# Minibinder substitutions against a bacterial HIT domain-containing protein

The site on this bacterial HIT domain-containing protein poses a mixed chemical problem. Aliphatic and aromatic side chains lie among polar groups, and much of the surface is loop, with backbone available for hydrogen bonding. A binder has to cover the greasy patches without leaving polar groups buried and unpaired.

Target sequence: MGHPRIQWPMTDPDHPGSPDDVAPRDEQPTRIARPYCVFCNIVARKEPANIIYEDDDVIVIQNILRWVPVMLLAMPKDHRTQLESWADMGHLARVASEVGRQLCPGGFRLVSNFGYDAMQSQEHAHVHILGGTFLGHYVG

Starting binder, 90 residues: MKNLSRLERRKKIVEALNEMHDLFKKYGIDERIELIEQVKEEVLKLADGRPEFVKQARLLEKTIEYLKRLKREGRADEVNPYSIFENMSI

This is the structural model for those sequences.
């Protein structure tokens, strides 16, 4: 099942709109080499993704894993750790919950994993948006 | 296989993980453990030493350990096939 693109009518004075075809961002490394980050590359358009929503600070992409009908990743565009992002979650949380509401009228689950024991696989902060079917009990 | 690009490797790993999930829902605990062991080995082969992809295999190994623990404790029925892998991202 494909996901429609989100139209973002919400009024948010800190986020004036979504750019859609932005030029590459990083051409001047002045420090040691950075580790690979697929999410940073997606933000920079160096790797492909199906973008569901984007503004100046946040991007939401479709997870290419397809285990539930709605399976998305909402993240800050800046490479932040999960704890750094969690300390200032207001806008990311509004975006993630509004996308979940629009795509999952029956309800949705938001998941953030912190650390290896929670099976966090990407250091770049992100929130999973899961829904589109009855999800059942989570086992944790 | 040795000449695959990063994007080609990622695509094949994702295909393996999605197929794994489809089969996982149909299996009992012993078949689930064996399935994930096989997928872990395929992921390691496709990763060709790349840390970003080797990490996915390490997560599968942790999932194997978790399932083996649940089996030993008689708790195999507690596995939720929709949530057990939800913390895996590309």
């Amino acid at each position: 099942m494909g996901h429609p693109r989100i139209q973002w009518p919400m009024t948010d004075p800190d986020h004036p709109g979504s750019p859609d075809d932005v030029a590459p961002r990083d051409e001047q490394p002045t420090r040691i080499a950075r580790p690979y980050c697929v999410f940073c590359n997606i933000v920079a358009r160096k790797e492909p993704a199906n973008i569901i929503y984007e503004d100046d600070d946040v991007i939401v992409i479709q997870n290419i894993l397809r285990w539930v009908p709605v399976m998305l990743l909402a993240m800050p565009k800046d490479h932040r750790t999960q704890l750094e992002s969690w300390a200032d979650m207001g806008h990311l949380a509004r975006v993630a919950s509004e996308v979940g509401r629009q795509l999952c009228p029956g309800g949705f689950r938001l998941v953030s994993n912190f650390g290896y024991d929670a099976m966090q696989s990407q250091e770049h902060a992100h929130v999973h948006i899961l829904g589109g079917t009855f999800l059942g009990h989570y086992v944790g | 296989m040795k000449n695959l690009s990063r994007l080609e490797r990622r695509k094949k790993i994702v295909e393996a993980l999605n197929e794994m999930h489809d089969l996982f829902k149909k299996y009992g605990i012993d078949e689930r453990i064996e399935l994930i062991e096989q997928v872990k080995e395929e992921v390691l082969k496709l990763a060709d030493g790349r840390p970003e992809f080797v990490k996915q295999a390490r997560l599968l190994e942790k999932t194997i350990e978790y399932l083996k623990r649940l089996k030993r404790e008689g708790r195999a029925d507690e596995v939720n096939p929709y949530s057990i892998f939800e913390n895996m991202s590309i």

All structures and binding changes described here are computed, and none has been checked by measurement.

The binder meets the site with helix 1, helix 3 and its loops, including a C-terminal tail. Each step makes substitutions in the template, the best design so far, and is compared with it. Substitutions are always in the binder.

## Step 1: V14→A/L59→F/N87→T

The V14→A/L59→F/N87→T variant is predicted to bind the target far more avidly than the starting template. In the tail, N87 packs on target N113 and hydrogen-bonds to the target's A118 backbone. T87 instead hydrogen-bonds to target N113 and packs against its V111 and H128, a dual role suited to a hydroxyl paired with a methyl. On helix 3, F59 keeps the leucine's contacts with target Y116, M119 and S121 and also reaches Q120. On helix 1, A14 still touches target I64. The credit cannot be divided, and all three substitutions enter the template.

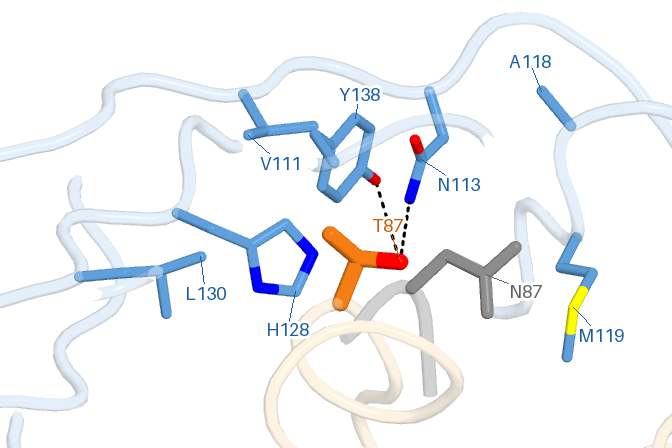
N87→T near target V111, N113 and H128, with the old side chain gray, the new one orange and target residues blue. These views use one predicted model apiece and draw its polar contacts as dashes; the discussion ignores those that don't recur across predictions.

## Step 2: L7→M/R10→A/F59→Y

If L7→M/R10→A/F59→Y is introduced, the predicted verdict for binding is impairment. Shortening R10 on helix 1 removes its packing on target V38 and most of that on I64. Y59 adds a hydrogen bond to the target's Q120 backbone, and M7 extends from target P48 to E47. These gains may not repay the lost packing, which includes binder E52 on target Y36. The template stays.

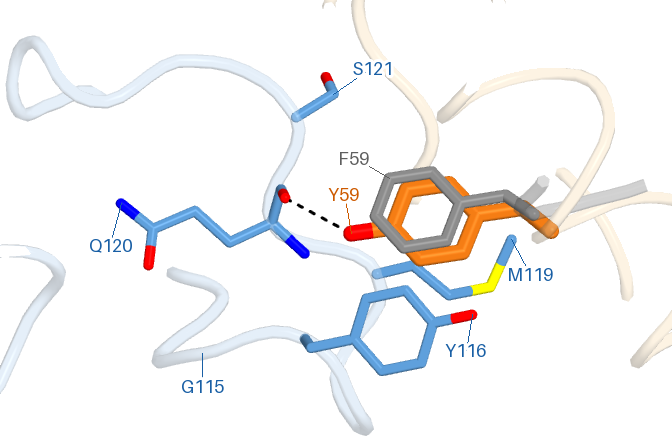
F59→Y beside target Y116, M119, Q120 and S121.

## Step 3: H21→G/Q56→Y/E86→A

For H21→G/Q56→Y/E86→A, the computed consequence is that binding improves. On helix 3, Q56 only grazes the target, whereas Y56 packs on target S121 and hydrogen-bonds to Q122. In the tail, A86 gives up a salt bridge with target R109 and sits loosely near V68, M71, H128 and L130. Removing a carboxylate from such largely nonpolar surroundings may help.

G21 nearly leaves target W67, whose backbone now hydrogen-bonds to binder K25, and binder R10 gains a salt bridge with target E47. All three substitutions are carried into the new template.

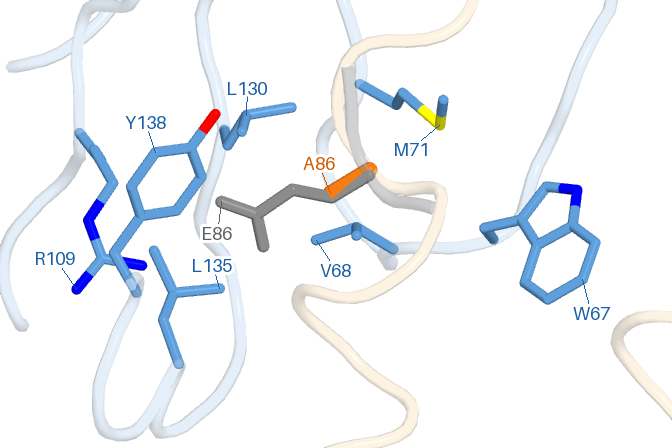
E86→A among target V68, M71, R109 and L130.

## Step 4: R6→L/L7→R/S89→N

The R6→L/L7→R/S89→N variant is expected to bind about as well as the template. L6 packs on target Y36 as the arginine does, and R7 adds a salt bridge with target E47. In the tail, N89 keeps the serine's hydrogen bonds to target S121 and adds others to H126 and H128. Exposed polar groups must shed water to pair up, which may explain the lack of net gain. The template is kept.

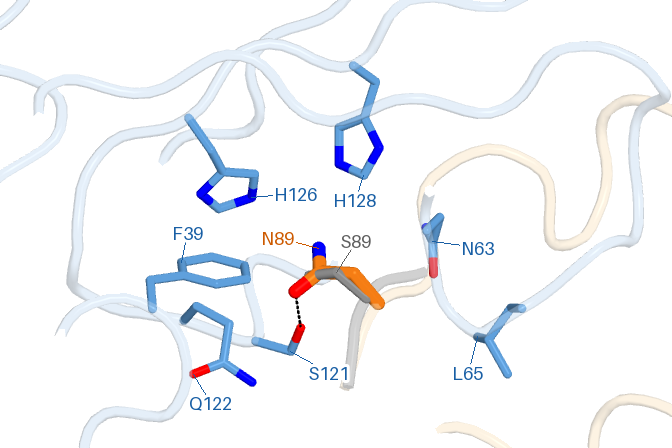
S89→N near target S121, H126 and H128.

## Step 5: N18→L/M20→Q/E52→G

With N18→L/M20→Q/E52→G, the modelled verdict is severe impairment. N18 on helix 1 hydrogen-bonds to the target backbone at I64 and R66. Leucine still packs against that loop but cannot form those bonds, and binder D22 loses its salt bridge with target R66. Q20 largely withdraws from target W67, while G52, in a binder loop, abandons target Y36. Any of these losses could contribute, and the variant is dropped.

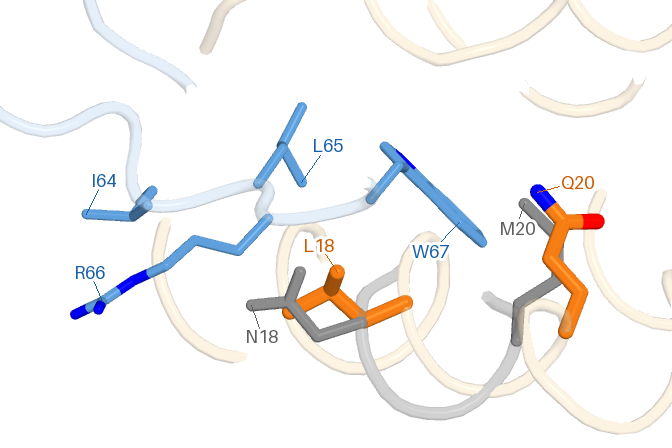
N18→L and M20→Q along target I64, L65, R66 and W67.

## Step 6: F59→L/S83→P/F85→I

The predicted consequence of F59→L/S83→P/F85→I is that binding worsens. The partners are unchanged: L59 meets target Y116, M119 and S121, P83 meets target Y138, and I85 meets target W67. The contacts therefore leave the result unexplained, although losing aromatic surface or stiffening the tail with proline could matter. The template stands.

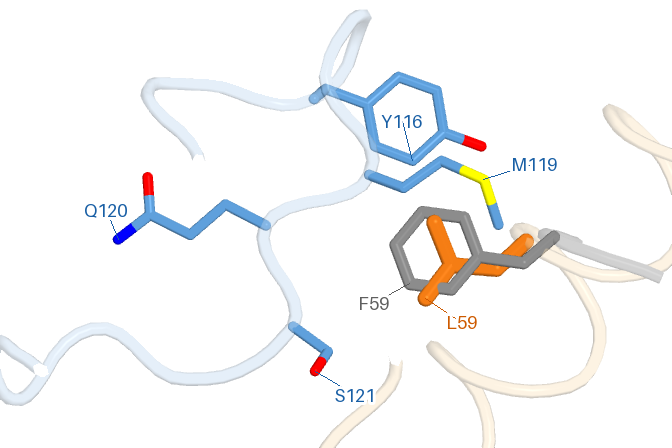
F59→L against target Y116, M119 and S121.

## Step 7: Y82→Q/F85→I/T87→Q

The Y82→Q/F85→I/T87→Q variant is predicted to bind less avidly than the template. Q87 hydrogen-bonds through its backbone, but lacks threonine's side-chain bond to target N113 and its packing on V111, H128 and Y138. The longer amide seems a poor fit here. Q82 shifts from target T133 to V68, and I85 stays on target W67. None is retained.

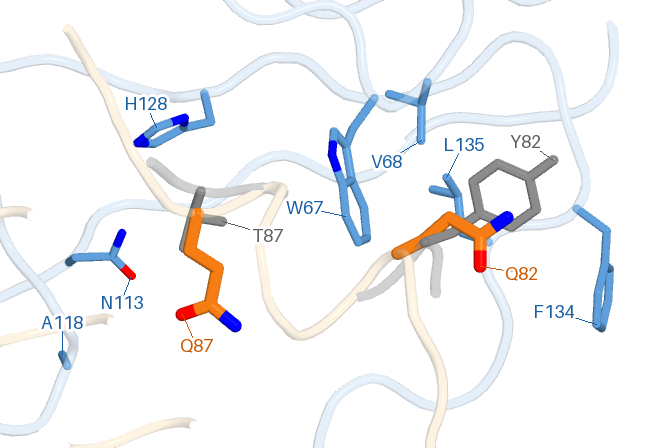
T87→Q and Y82→Q with target V68, N113 and H128.

## Step 8: M20→Y/F85→V/T87→N

If M20→Y/F85→V/T87→N is introduced, a large impairment is predicted. Restoring asparagine at 87 leaves backbone hydrogen bonds to target N113 and H128 without threonine's packing. As in step 7, binder M88 also comes off target L65, suggesting that T87 helps seat the tail. Y20 and V85 both remain on target W67, though their fit may differ. The template is unchanged.

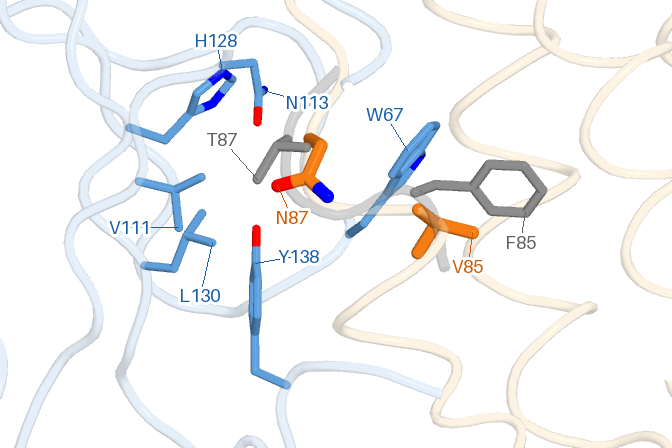
T87→N and F85→V with target W67, V111, N113 and H128.

## Step 9: Y66→N/F85→L/I90→M

For Y66→N/F85→L/I90→M, the computed result is that binding holds. Binder position 66 has no stable contact as either residue. L85 maintains the packing on target W67, so an aromatic ring is apparently not essential there. At the C terminus, M90 covers target I64 as well as L65, while elsewhere binder R10 loses its salt bridge with target E47. The template stays.

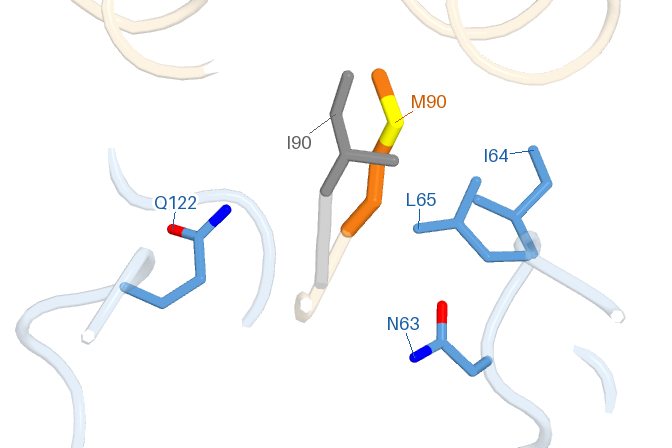
I90→M beside target I64 and L65.

## Step 10: L7→I/R58→N/I90→L

The L7→I/R58→N/I90→L variant is predicted to match the template in avidity. I7 touches target E47 in addition to P48, and L90 reaches target I64 in addition to L65. On helix 3, N58 gives up only a marginal contact with target Y116. These look like conservative or peripheral exchanges, and they are not carried forward.

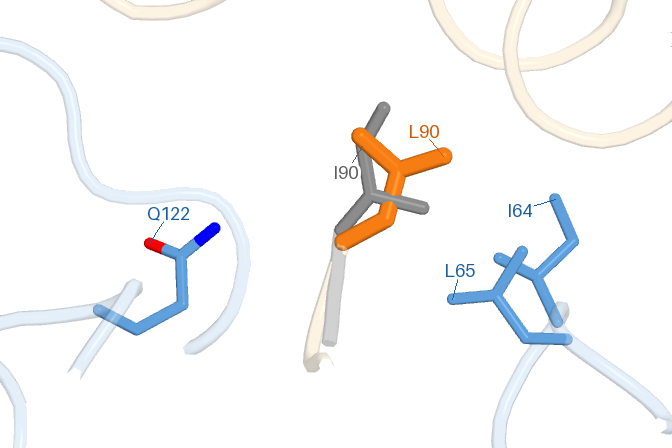
I90→L next to target I64, L65 and Q122.

## Step 11: Y56→E/F85→T/M88→F

With Y56→E/F85→T/M88→F, the computed verdict is impairment. E56 loses the tyrosine's hydrogen bond to target Q122 and most of its packing on S121. T85 offers target W67 less nonpolar surface. F88 spreads beyond target L65 to W67 and M119, but neighbouring binder T87 loses its bonds to target N113 and H128 and its packing on V111. The bulky ring may displace the tail. The variant is set aside.

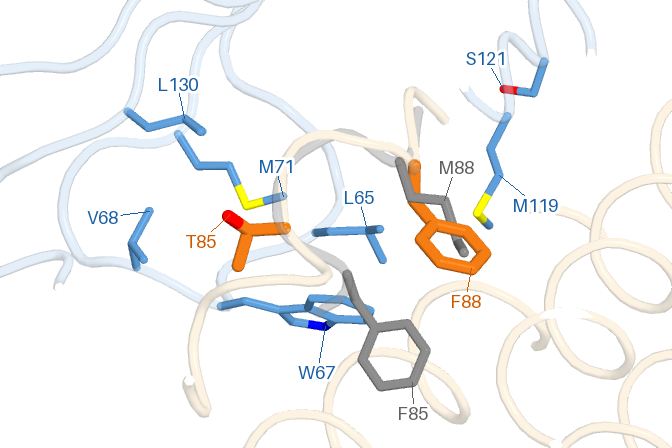
M88→F and F85→T near target L65, W67 and M119.

## Step 12: R6→Y/A14→L/A86→V

The modelled consequence of R6→Y/A14→L/A86→V is that binding worsens sharply. L14 reaches target L65 as well as I64, yet binder L7 leaves target P48, binder L17 leaves target L65, and binder E52 leaves target Y36. Extra bulk at 14 plausibly shifts helix 1. V86 packs on target L130 where alanine only brushes it, and Y6 stays on target Y36. The template is kept.

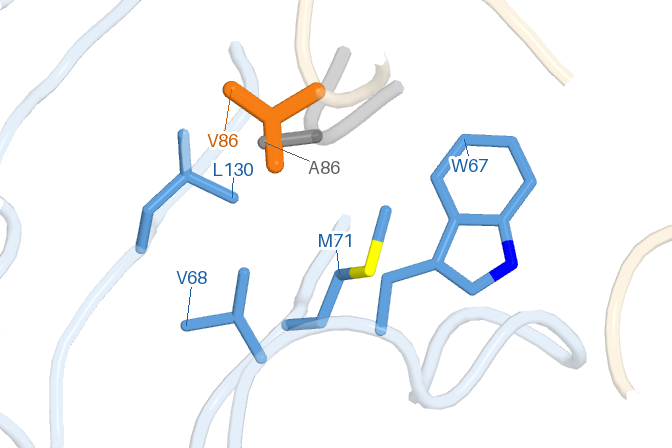
A86→V beside target V68, M71 and L130.

## Step 13: A14→R/E52→A/S83→T

The A14→R/E52→A/S83→T variant is expected to bind far less avidly than the template. R14 still meets target I64, but binder L7 again comes off target P48, consistent with crowding at 14. A52 loses target Y36. T83 moves from target Y138 to L135, and binder N80 loses its bond to the target's H137 backbone. Nothing is carried forward.

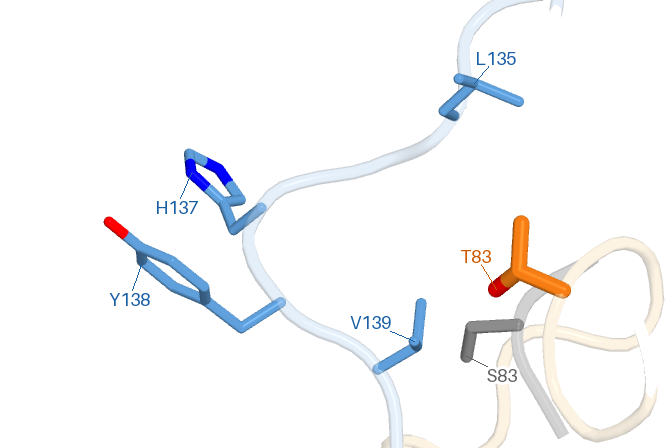
S83→T near target L135, H137 and Y138.

## Step 14: D22→F/K55→R/A86→P

If D22→F/K55→R/A86→P is introduced, binding is expected to suffer. F22 on helix 1 forfeits the salt bridge with target R66 and finds no lasting partner. R55 keeps the lysine's bond to the target's S121 backbone and adds packing there. P86 packs on target L130, but binder S83 leaves target Y138, perhaps because proline constrains the tail. The template stands.

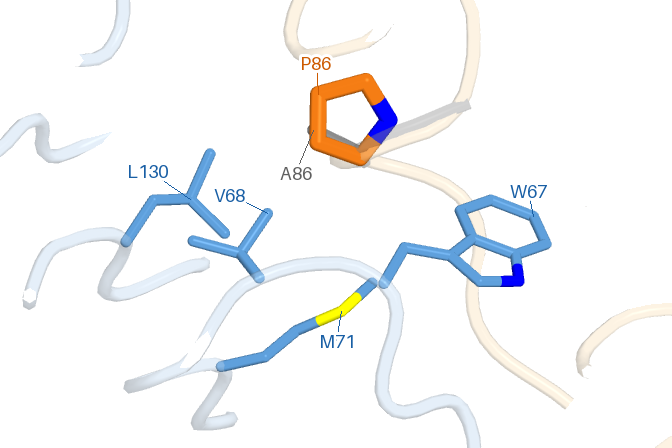
A86→P with target W67, V68, M71 and L130.

## Step 15: L7→V/K55→H/S89→Q

For L7→V/K55→H/S89→Q, the prediction is that binding worsens. Q89 keeps the serine's contacts, adds packing that includes target F39 and Q122, and hydrogen-bonds to target H126 and H128. However, H55 loses the bond to the target's S121 backbone, and binder Y56 no longer packs on that residue. V7 touches target E47 and P48. As in step 4, extra contacts at 89 come without an overall gain, and the template stays.

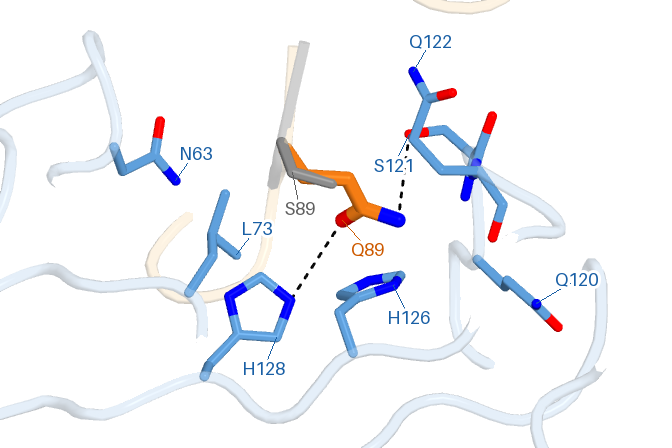
S89→Q among target L73, S121, H126 and H128.

## Step 16: L7→F/L17→V/N80→K

The L7→F/L17→V/N80→K variant is predicted to bind less avidly than the template. F7 stays on target P48, and V17 keeps its contact with target L65 while adding packing on W67. The clearest loss is in the tail, where K80 lacks the asparagine's hydrogen bonds to the target backbone at L135 and H137. A short amide probably matches that loop better than a long, flexible cation. The variant is dropped.

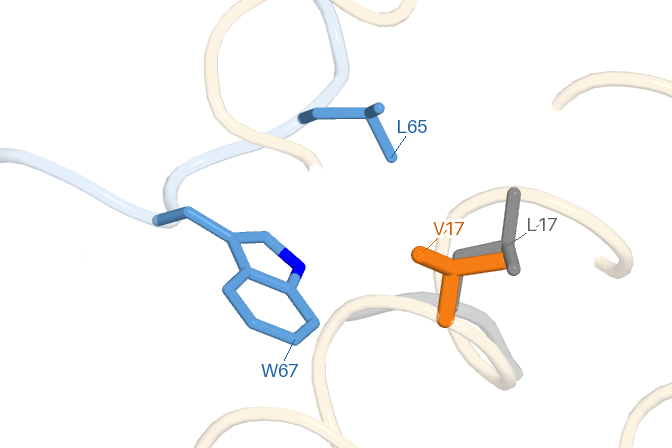
L17→V against target L65 and W67.

## Step 17: L7→F/N18→K/F85→S

With L7→F/N18→K/F85→S, the computed verdict is a large impairment. K18 loses the bonds to the target's I64 and R66 backbone and only skims the loop. It also puts a positive charge near target R66, whose salt bridge with binder D22 disappears. S85 offers target W67 little hydrophobic surface, while F7 remains on target P48. The template is unchanged.

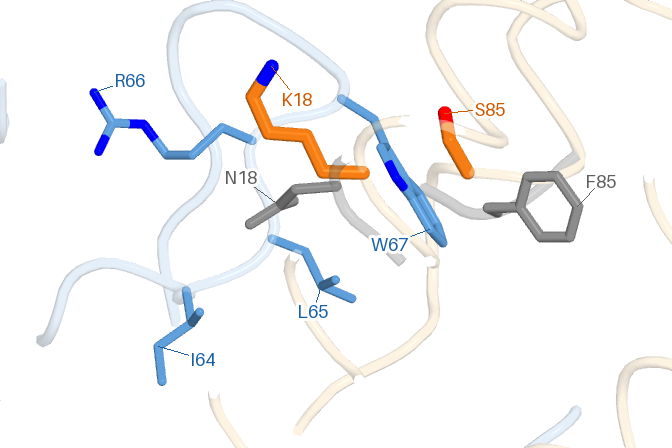
N18→K and F85→S beside target I64, L65, R66 and W67.

## Step 18: L7→I/N18→V/Y66→T

The expected consequence of L7→I/N18→V/Y66→T is that binding worsens greatly. V18 packs on target L65 and bonds to W67 through its backbone, but the asparagine's bonds to target I64 and R66 are gone, as is binder D22's salt bridge. I7 trades target P48 for E47, and T66 just grazes target G140. Since isoleucine at 7 and another change at 66 appear in neutral variants, position 18 is the likeliest cause. None is retained.

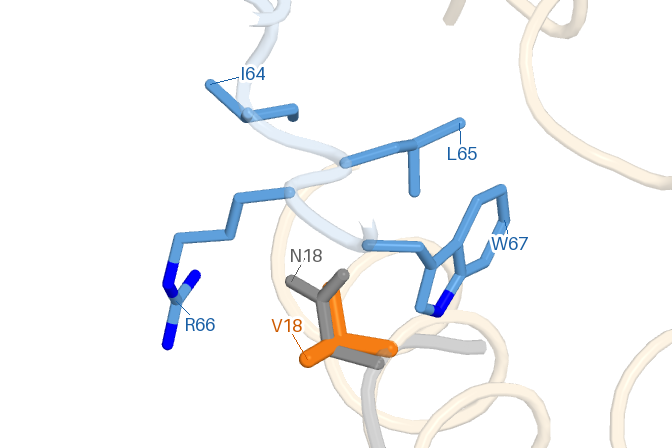
N18→V along target I64, L65, R66 and W67.

## The resulting design

The best design is the template from step 3, carrying V14→A/H21→G/Q56→Y/L59→F/E86→A/N87→T. It is predicted to bind far better than the starting binder, and its interface is modelled with confidence.

Final sequence: MKNLSRLERRKKIAEALNEMGDLFKKYGIDERIELIEQVKEEVLKLADGRPEFVKYARFLEKTIEYLKRLKREGRADEVNPYSIFATMSI

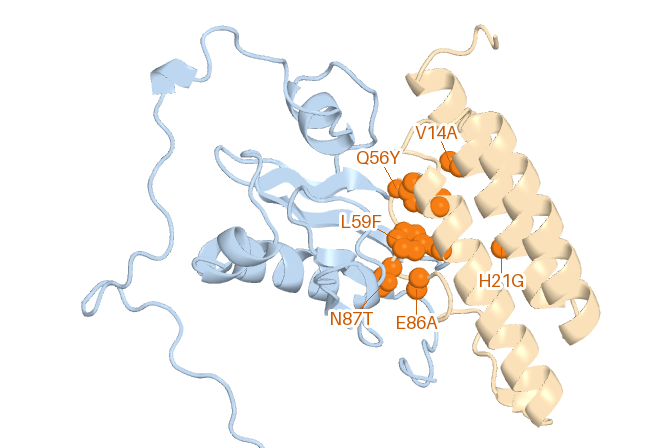
The final complex, with the target pale blue, the binder pale orange and the side chains that differ from the start as orange spheres.

## What the predictions favor

Because substitutions come in groups, these preferences are inferences. On helix 1, the predictions favor a small residue at 14 against target I64, asparagine at 18 to pair with the target's loop backbone, and D22 opposite target R66. Every variant that replaces N18 or enlarges A14 fares far worse, as do both that replace binder E52, which packs on target Y36.

On helix 3, they favor aromatics: F59 over target Y116, M119 and S121, and Y56 at target S121 and Q122, with K55 bonding to the nearby target backbone.

In the tail, they favor N80 against the target backbone, phenylalanine or leucine at 85 on target W67, and alanine at 86. Threonine at 87 supplies both a hydrogen bond to target N113 and compact packing on V111 and H128. Serine suffices at 89, and 90 accepts several aliphatic side chains.

The changes to avoid are bulk at 14, loss of the amides at 18 and 80, amides at 87, and small or β-branched residues at 85. Added contacts offer little predicted benefit when these core interactions are disturbed.